# Designing a minibinder against DNA polymerase III subunit beta

The target is DNA polymerase III subunit beta from Pseudomonadota, possibly a single domain of it.

Target sequence: MHQLVTNKQKEIAAICRKHKVERLEVFGSAARGTDFNSLTSDIDFLVEYQTPLLPGLFERRVQLQDDLQTVLKRKVDLIRKGTIRNPYLKQSIEEDREVVFED

Starting binder sequence: NKKRRKRILKKYKKALRKLLEFAYGTDDSEEDYEKIRKLAFKVYKKLKKVGLSEDDAVFFEGILDAIMSKSPYYVDEIEEYLKQ

All structures and effects on binding described here are computed, so they are plausible estimates rather than measurements.

Variant 1. The replacement p.Glu61Tyr, in the binder's third helix, is predicted to be strongly deleterious relative to the starting design, the first incumbent. The glutamate lies against target Pro55 through Phe58 and hydrogen-bonds to the backbone of Gly56, Leu57 and Phe58. With tyrosine, no reliable binding arrangement emerges. A carboxylate can accept hydrogen bonds from several backbone amides at once, which a bulky phenol probably cannot imitate.

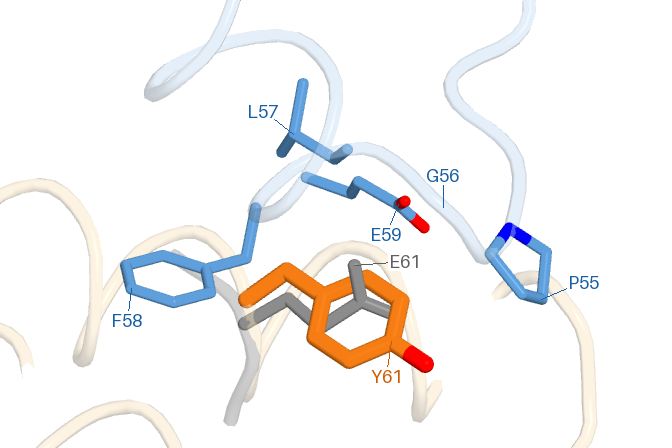
The site of p.Glu61Tyr, with the old side chain in gray, the new one in orange and target Pro55 through Glu59 in blue. These views use one predicted model apiece and draw its polar contacts as dashes; only those that persist from model to model count as bonds in the text.

Variant 2. At the same position, p.Glu61Gly is also predicted to be strongly deleterious. Glycine has no side chain to reach the target backbone, and the binder's placement becomes uncertain. Since both a large and a tiny residue fail, the likely common cause is the missing carboxylate.

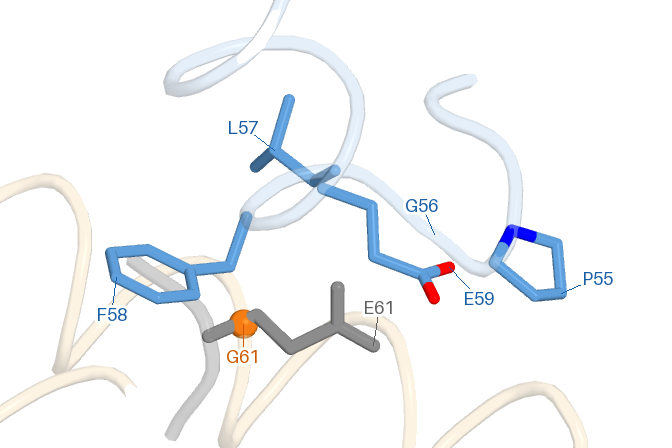
The replacement p.Glu61Gly beside target Pro55 through Glu59.

Variant 3. In a binder loop, p.Asp28His is predicted to be highly deleterious. The aspartate forms a salt bridge with target Lys75, whereas the histidine variant cannot be placed with confidence. Losing the negative charge may contribute, as may a change in the loop's shape.

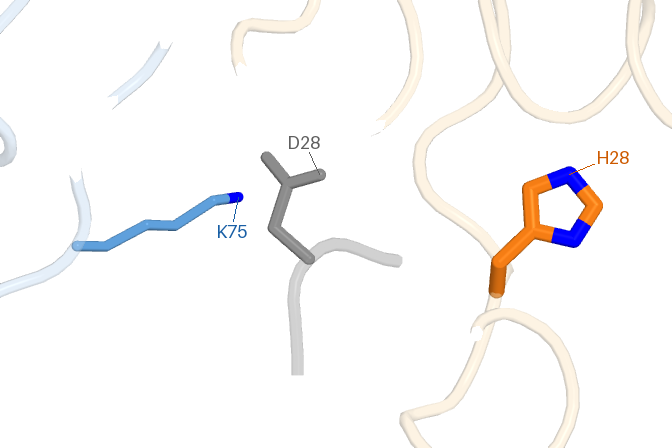
The replacement p.Asp28His shown with target Lys75.

Variant 4. The charge reversal p.Glu77Arg, in the fourth helix, is predicted to be neutral and is not kept. A salt bridge to target Arg85 gives way to two like-charged arginines resting against each other. Elsewhere, binder Ser69 gains a hydrogen bond to the backbone of target Leu78. Either that compensates, or the original bridge contributes little.

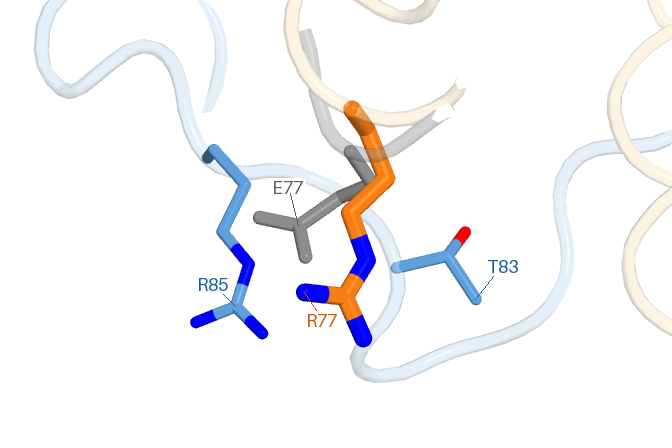
The replacement p.Glu77Arg with target Thr83 and Arg85.

Variant 5. For p.Asp28Trp, back in the loop, the predicted effect is strongly deleterious. The salt bridge to target Lys75 disappears, and tryptophan finds no consistent partner on the target. Taken with the histidine result, this suggests that a small acidic residue suits the loop better than an aromatic ring.

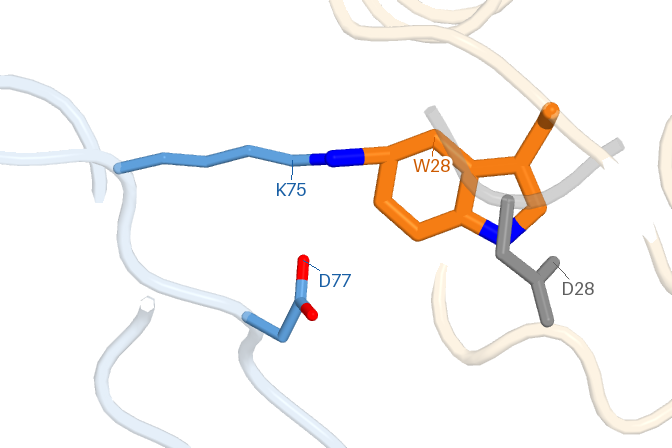
The replacement p.Asp28Trp with target Lys75 and Asp77.

Variant 6. Together, p.Glu54Met and p.Glu61Lys in the third helix and p.Tyr74Arg in the fourth are predicted to be severely deleterious. In the incumbent, Glu54 rests on target Pro55, Glu61 holds the target backbone, and Tyr74 only grazes target Thr83. The variant yields no dependable complex. Lysine cannot accept the glutamate's hydrogen bonds and is the natural suspect, though the three effects cannot be separated.

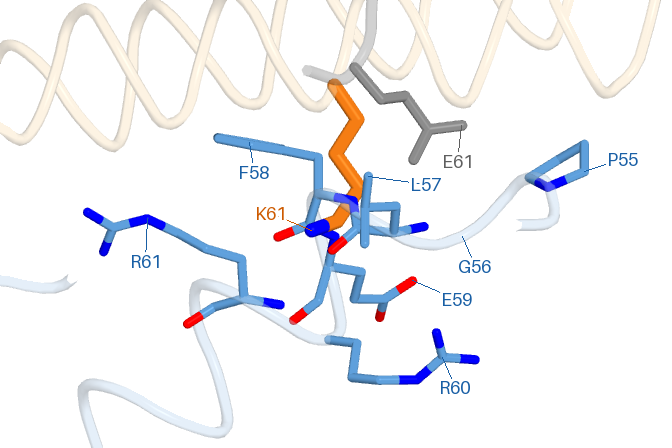
The replacement p.Glu61Lys alongside target Pro55 through Arg61.

Variant 7. In the second helix, p.Tyr33Asn is predicted to be strongly deleterious. Tyrosine lies against target Gln65 and hydrogen-bonds to it, while asparagine leaves the binder without a convincing placement. Asparagine can form hydrogen bonds too, but it may be too short to reach a partner from here.

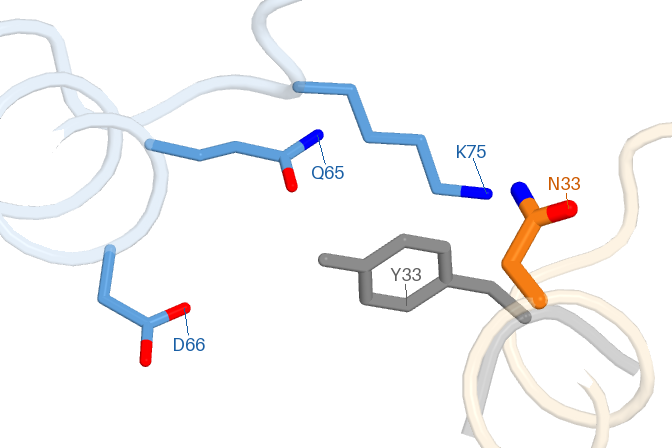
The replacement p.Tyr33Asn with target Gln65, Asp66 and Lys75.

Variant 8. The third-helix replacement p.Asp65Tyr is predicted to be deleterious. Aspartate forms a salt bridge with target Arg61. Tyrosine instead touches target Phe58, Arg61, Gln65 and Leu78, hydrogen-bonding to Gln65 and the Leu78 backbone. The binder shifts and gains other contacts, but its Asp28 loses target Lys75 and its Tyr33 loses target Gln65. The new contacts apparently do not repay those they displace.

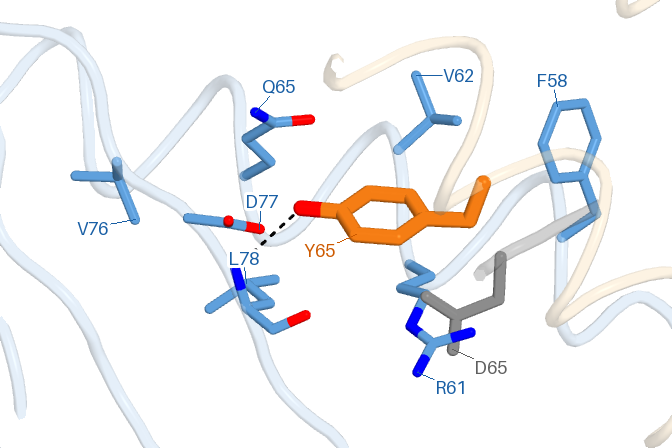
The replacement p.Asp65Tyr among target residues including Phe58, Arg61, Gln65 and Leu78.

Variant 9. A strongly deleterious effect is predicted for p.Ala40Arg, in the second helix. Alanine's methyl group sits against target Phe58, and with arginine no trustworthy arrangement is found. A long, charged side chain probably fits poorly in this close, nonpolar contact.

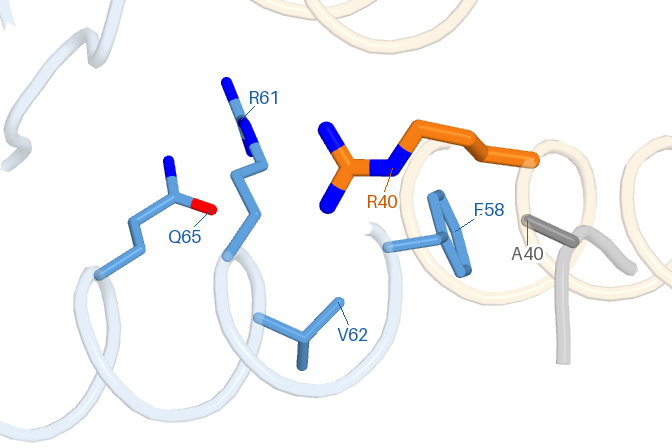
The replacement p.Ala40Arg with target Phe58, Arg61, Val62 and Gln65.

Variant 10. The combination of p.Ala40Leu, p.Tyr44Ala and p.Glu61Lys, spanning the second and third helices, is predicted to be highly deleterious. All three original residues touch target Phe58, and binder Tyr44 also hydrogen-bonds to target Glu59. The variant's binding mode is unresolved. Crowding at position 40, a gap at 44 and lost backbone bonds at 61 could each contribute.

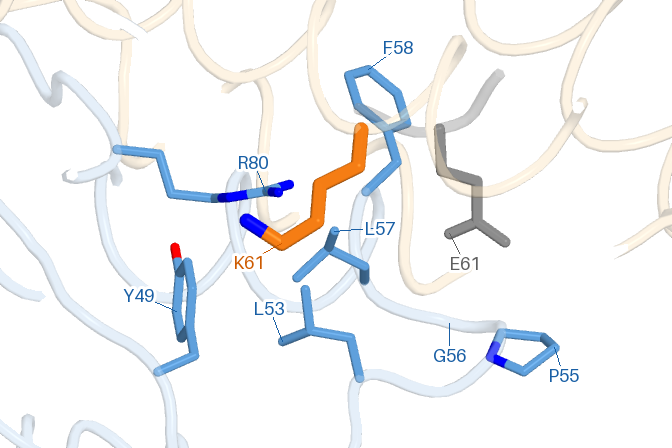
The replacement p.Glu61Lys with target residues including Pro55 through Phe58 and Arg80.

Variant 11. In the third helix, p.Ala57Gln is predicted to be beneficial, and this variant becomes the incumbent. Glutamine rests on target Pro55, as alanine does. The gains appear elsewhere: binder Asp65 adds a salt bridge to target Arg80, and binder Ser69 hydrogen-bonds to target Arg61 and the Leu78 backbone. The helix may settle a little differently, but the local contact does not explain the improvement.

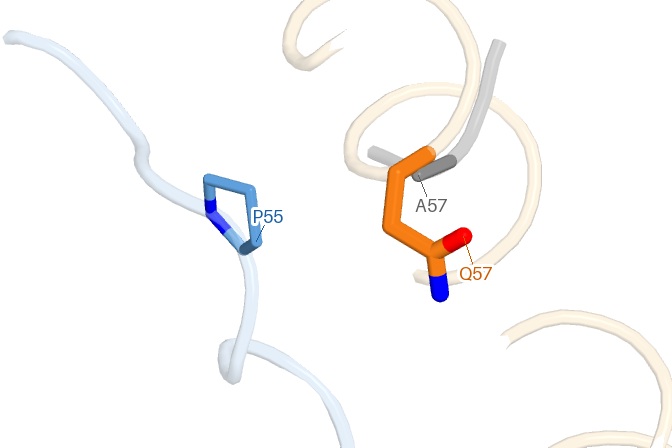
The replacement p.Ala57Gln beside target Pro55.

Variant 12. Combining p.Asp28Pro in the loop with p.Glu61Pro and p.Leu64Arg in the third helix is predicted to be severely deleterious. No credible complex results. Proline at 61 removes the carboxylate and probably distorts the helix, while arginine puts a charge where leucine meets target Phe58. Binder Asp28 only brushes target Lys75 in this incumbent, so that salt bridge may not fully explain the loop's earlier sensitivity.

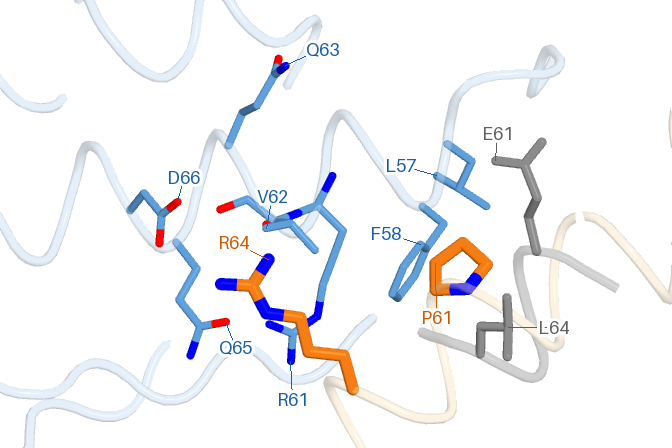
The replacements p.Glu61Pro and p.Leu64Arg with target residues including Leu57, Phe58, Arg61 and Val62.

Variant 13. Together, p.Phe41Met in the second helix and p.Asp65Glu and p.Ser69Asn in the third are predicted to be beneficial, and all three join the incumbent. Methionine preserves the nonpolar contacts with target Phe58 and Val62. The longer glutamate lies along target Arg61 and Arg80, keeping a salt bridge only to Arg80, and asparagine retains serine's hydrogen bonds. Binder Tyr73 gains packing and a backbone hydrogen bond with target Arg85, and binder Tyr74 bonds to the backbone of target Thr83, although binder Tyr44 loses its hydrogen bond to target Glu59. Closer engagement of the fourth helix may explain the gain, but no single replacement can be credited.

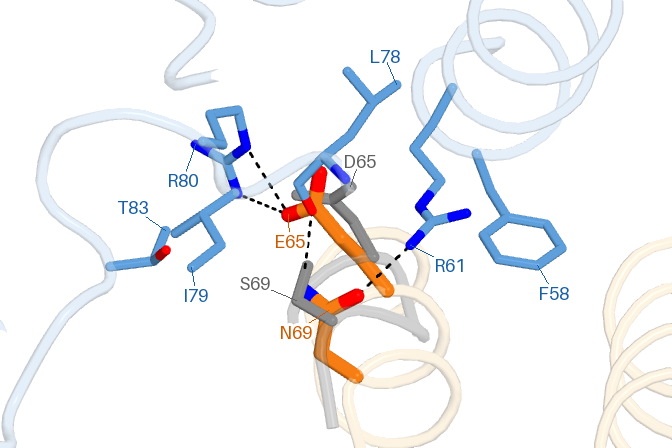
The replacements p.Asp65Glu and p.Ser69Asn with target residues including Arg61, Leu78 and Arg80.

Variant 14. The set p.Tyr33Glu, p.Val58Ile and p.Glu61Ser, in the second and third helices, is predicted to be strongly deleterious. Binder position 33 trades its hydrogen bond to target Gln65 for a salt bridge with target Lys75. Isoleucine keeps valine's contact with target Leu53, loses Leu54 and Pro55, and gains a backbone hydrogen bond with target Arg80. Serine touches target Leu57 and Phe58 but makes none of the glutamate's backbone bonds. The binder shifts, gaining some contacts and losing others, plausibly because that anchor is gone.

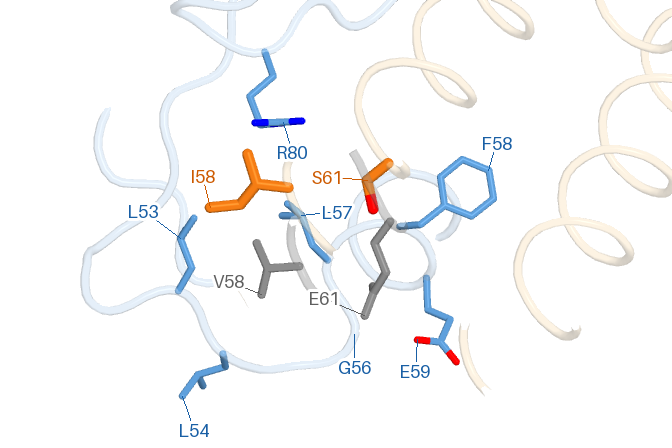
The replacements p.Glu61Ser and p.Val58Ile with target residues including Leu53, Leu57, Phe58 and Arg80.

Variant 15. With p.Tyr33Glu, p.Val58Ile and p.Tyr73Phe, the predicted effect is neutral, and the incumbent stays. Binder Glu33 again pairs with target Lys75, perhaps supplying compensation that asparagine cannot. Isoleucine keeps valine's contacts with target Leu53, Leu54 and Pro55. In the fourth helix, phenylalanine preserves those with target Arg85 and Asn86, so the hydroxyl seems dispensable. Because two replacements are shared with variant 14, p.Glu61Ser is the likely cause of that variant's decline.

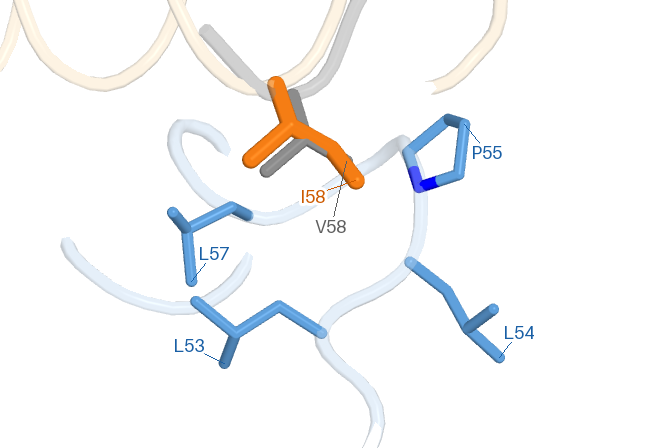
The replacement p.Val58Ile with target Leu53, Leu54, Pro55 and Leu57.

Variant 16. Across the second and third helices, p.Ala40Gln, p.Tyr44Lys and p.Glu61Ala are jointly predicted to be highly deleterious. The original residues all contact target Phe58, and the variant has no reliable placement. Polar side chains around that ring and the loss of the carboxylate are both plausible causes.

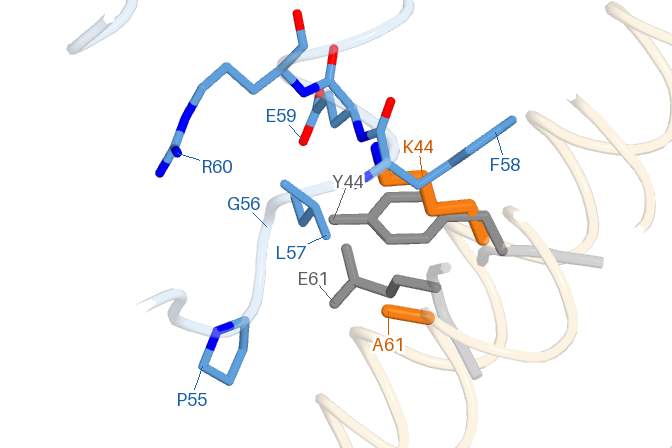
The replacements p.Glu61Ala and p.Tyr44Lys with target Pro55 through Arg60.

The best design overall is variant 13, which carries p.Phe41Met, p.Ala57Gln, p.Asp65Glu and p.Ser69Asn. It is predicted to be far better than the start, with a confidently modelled interface.

Final binder sequence: NKKRRKRILKKYKKALRKLLEFAYGTDDSEEDYEKIRKLAMKVYKKLKKVGLSEDDQVFFEGILEAIMNKSPYYVDEIEEYLKQ

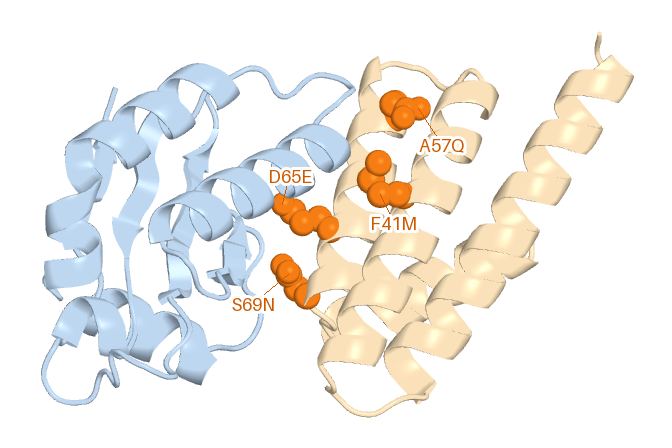
The whole final complex, with the target in pale blue, the binder in pale orange and side chains that differ from the start as orange spheres.

Above all, the predictions favor glutamate at binder position 61, accepting hydrogen bonds from the backbone of target Gly56, Leu57 and Phe58. Every variant that replaces it fares much worse. They also favor nonpolar surfaces around target Phe58, supplied by the binder's small Ala40 together with Met41, Tyr44, Leu64 and Met68. Near target Pro55, glutamine is preferred to alanine at binder position 57, and either valine or isoleucine appears to suit 58.

Further along, the favored design presents an acid at 65 to target Arg80, a small hydrogen-bonding residue at 69 to target Arg61 and Leu78, and aromatic rings at 73 and 74 to target Arg85. Binder position 33 seems to need enough reach for target Gln65 or Lys75, and Asp28 is best retained, whereas 77 tolerates a charge reversal. The predictions argue against aromatic rings at binder positions 28 and 65, long charged residues crowding target Phe58, and any loss of the binder's Glu61 carboxylate.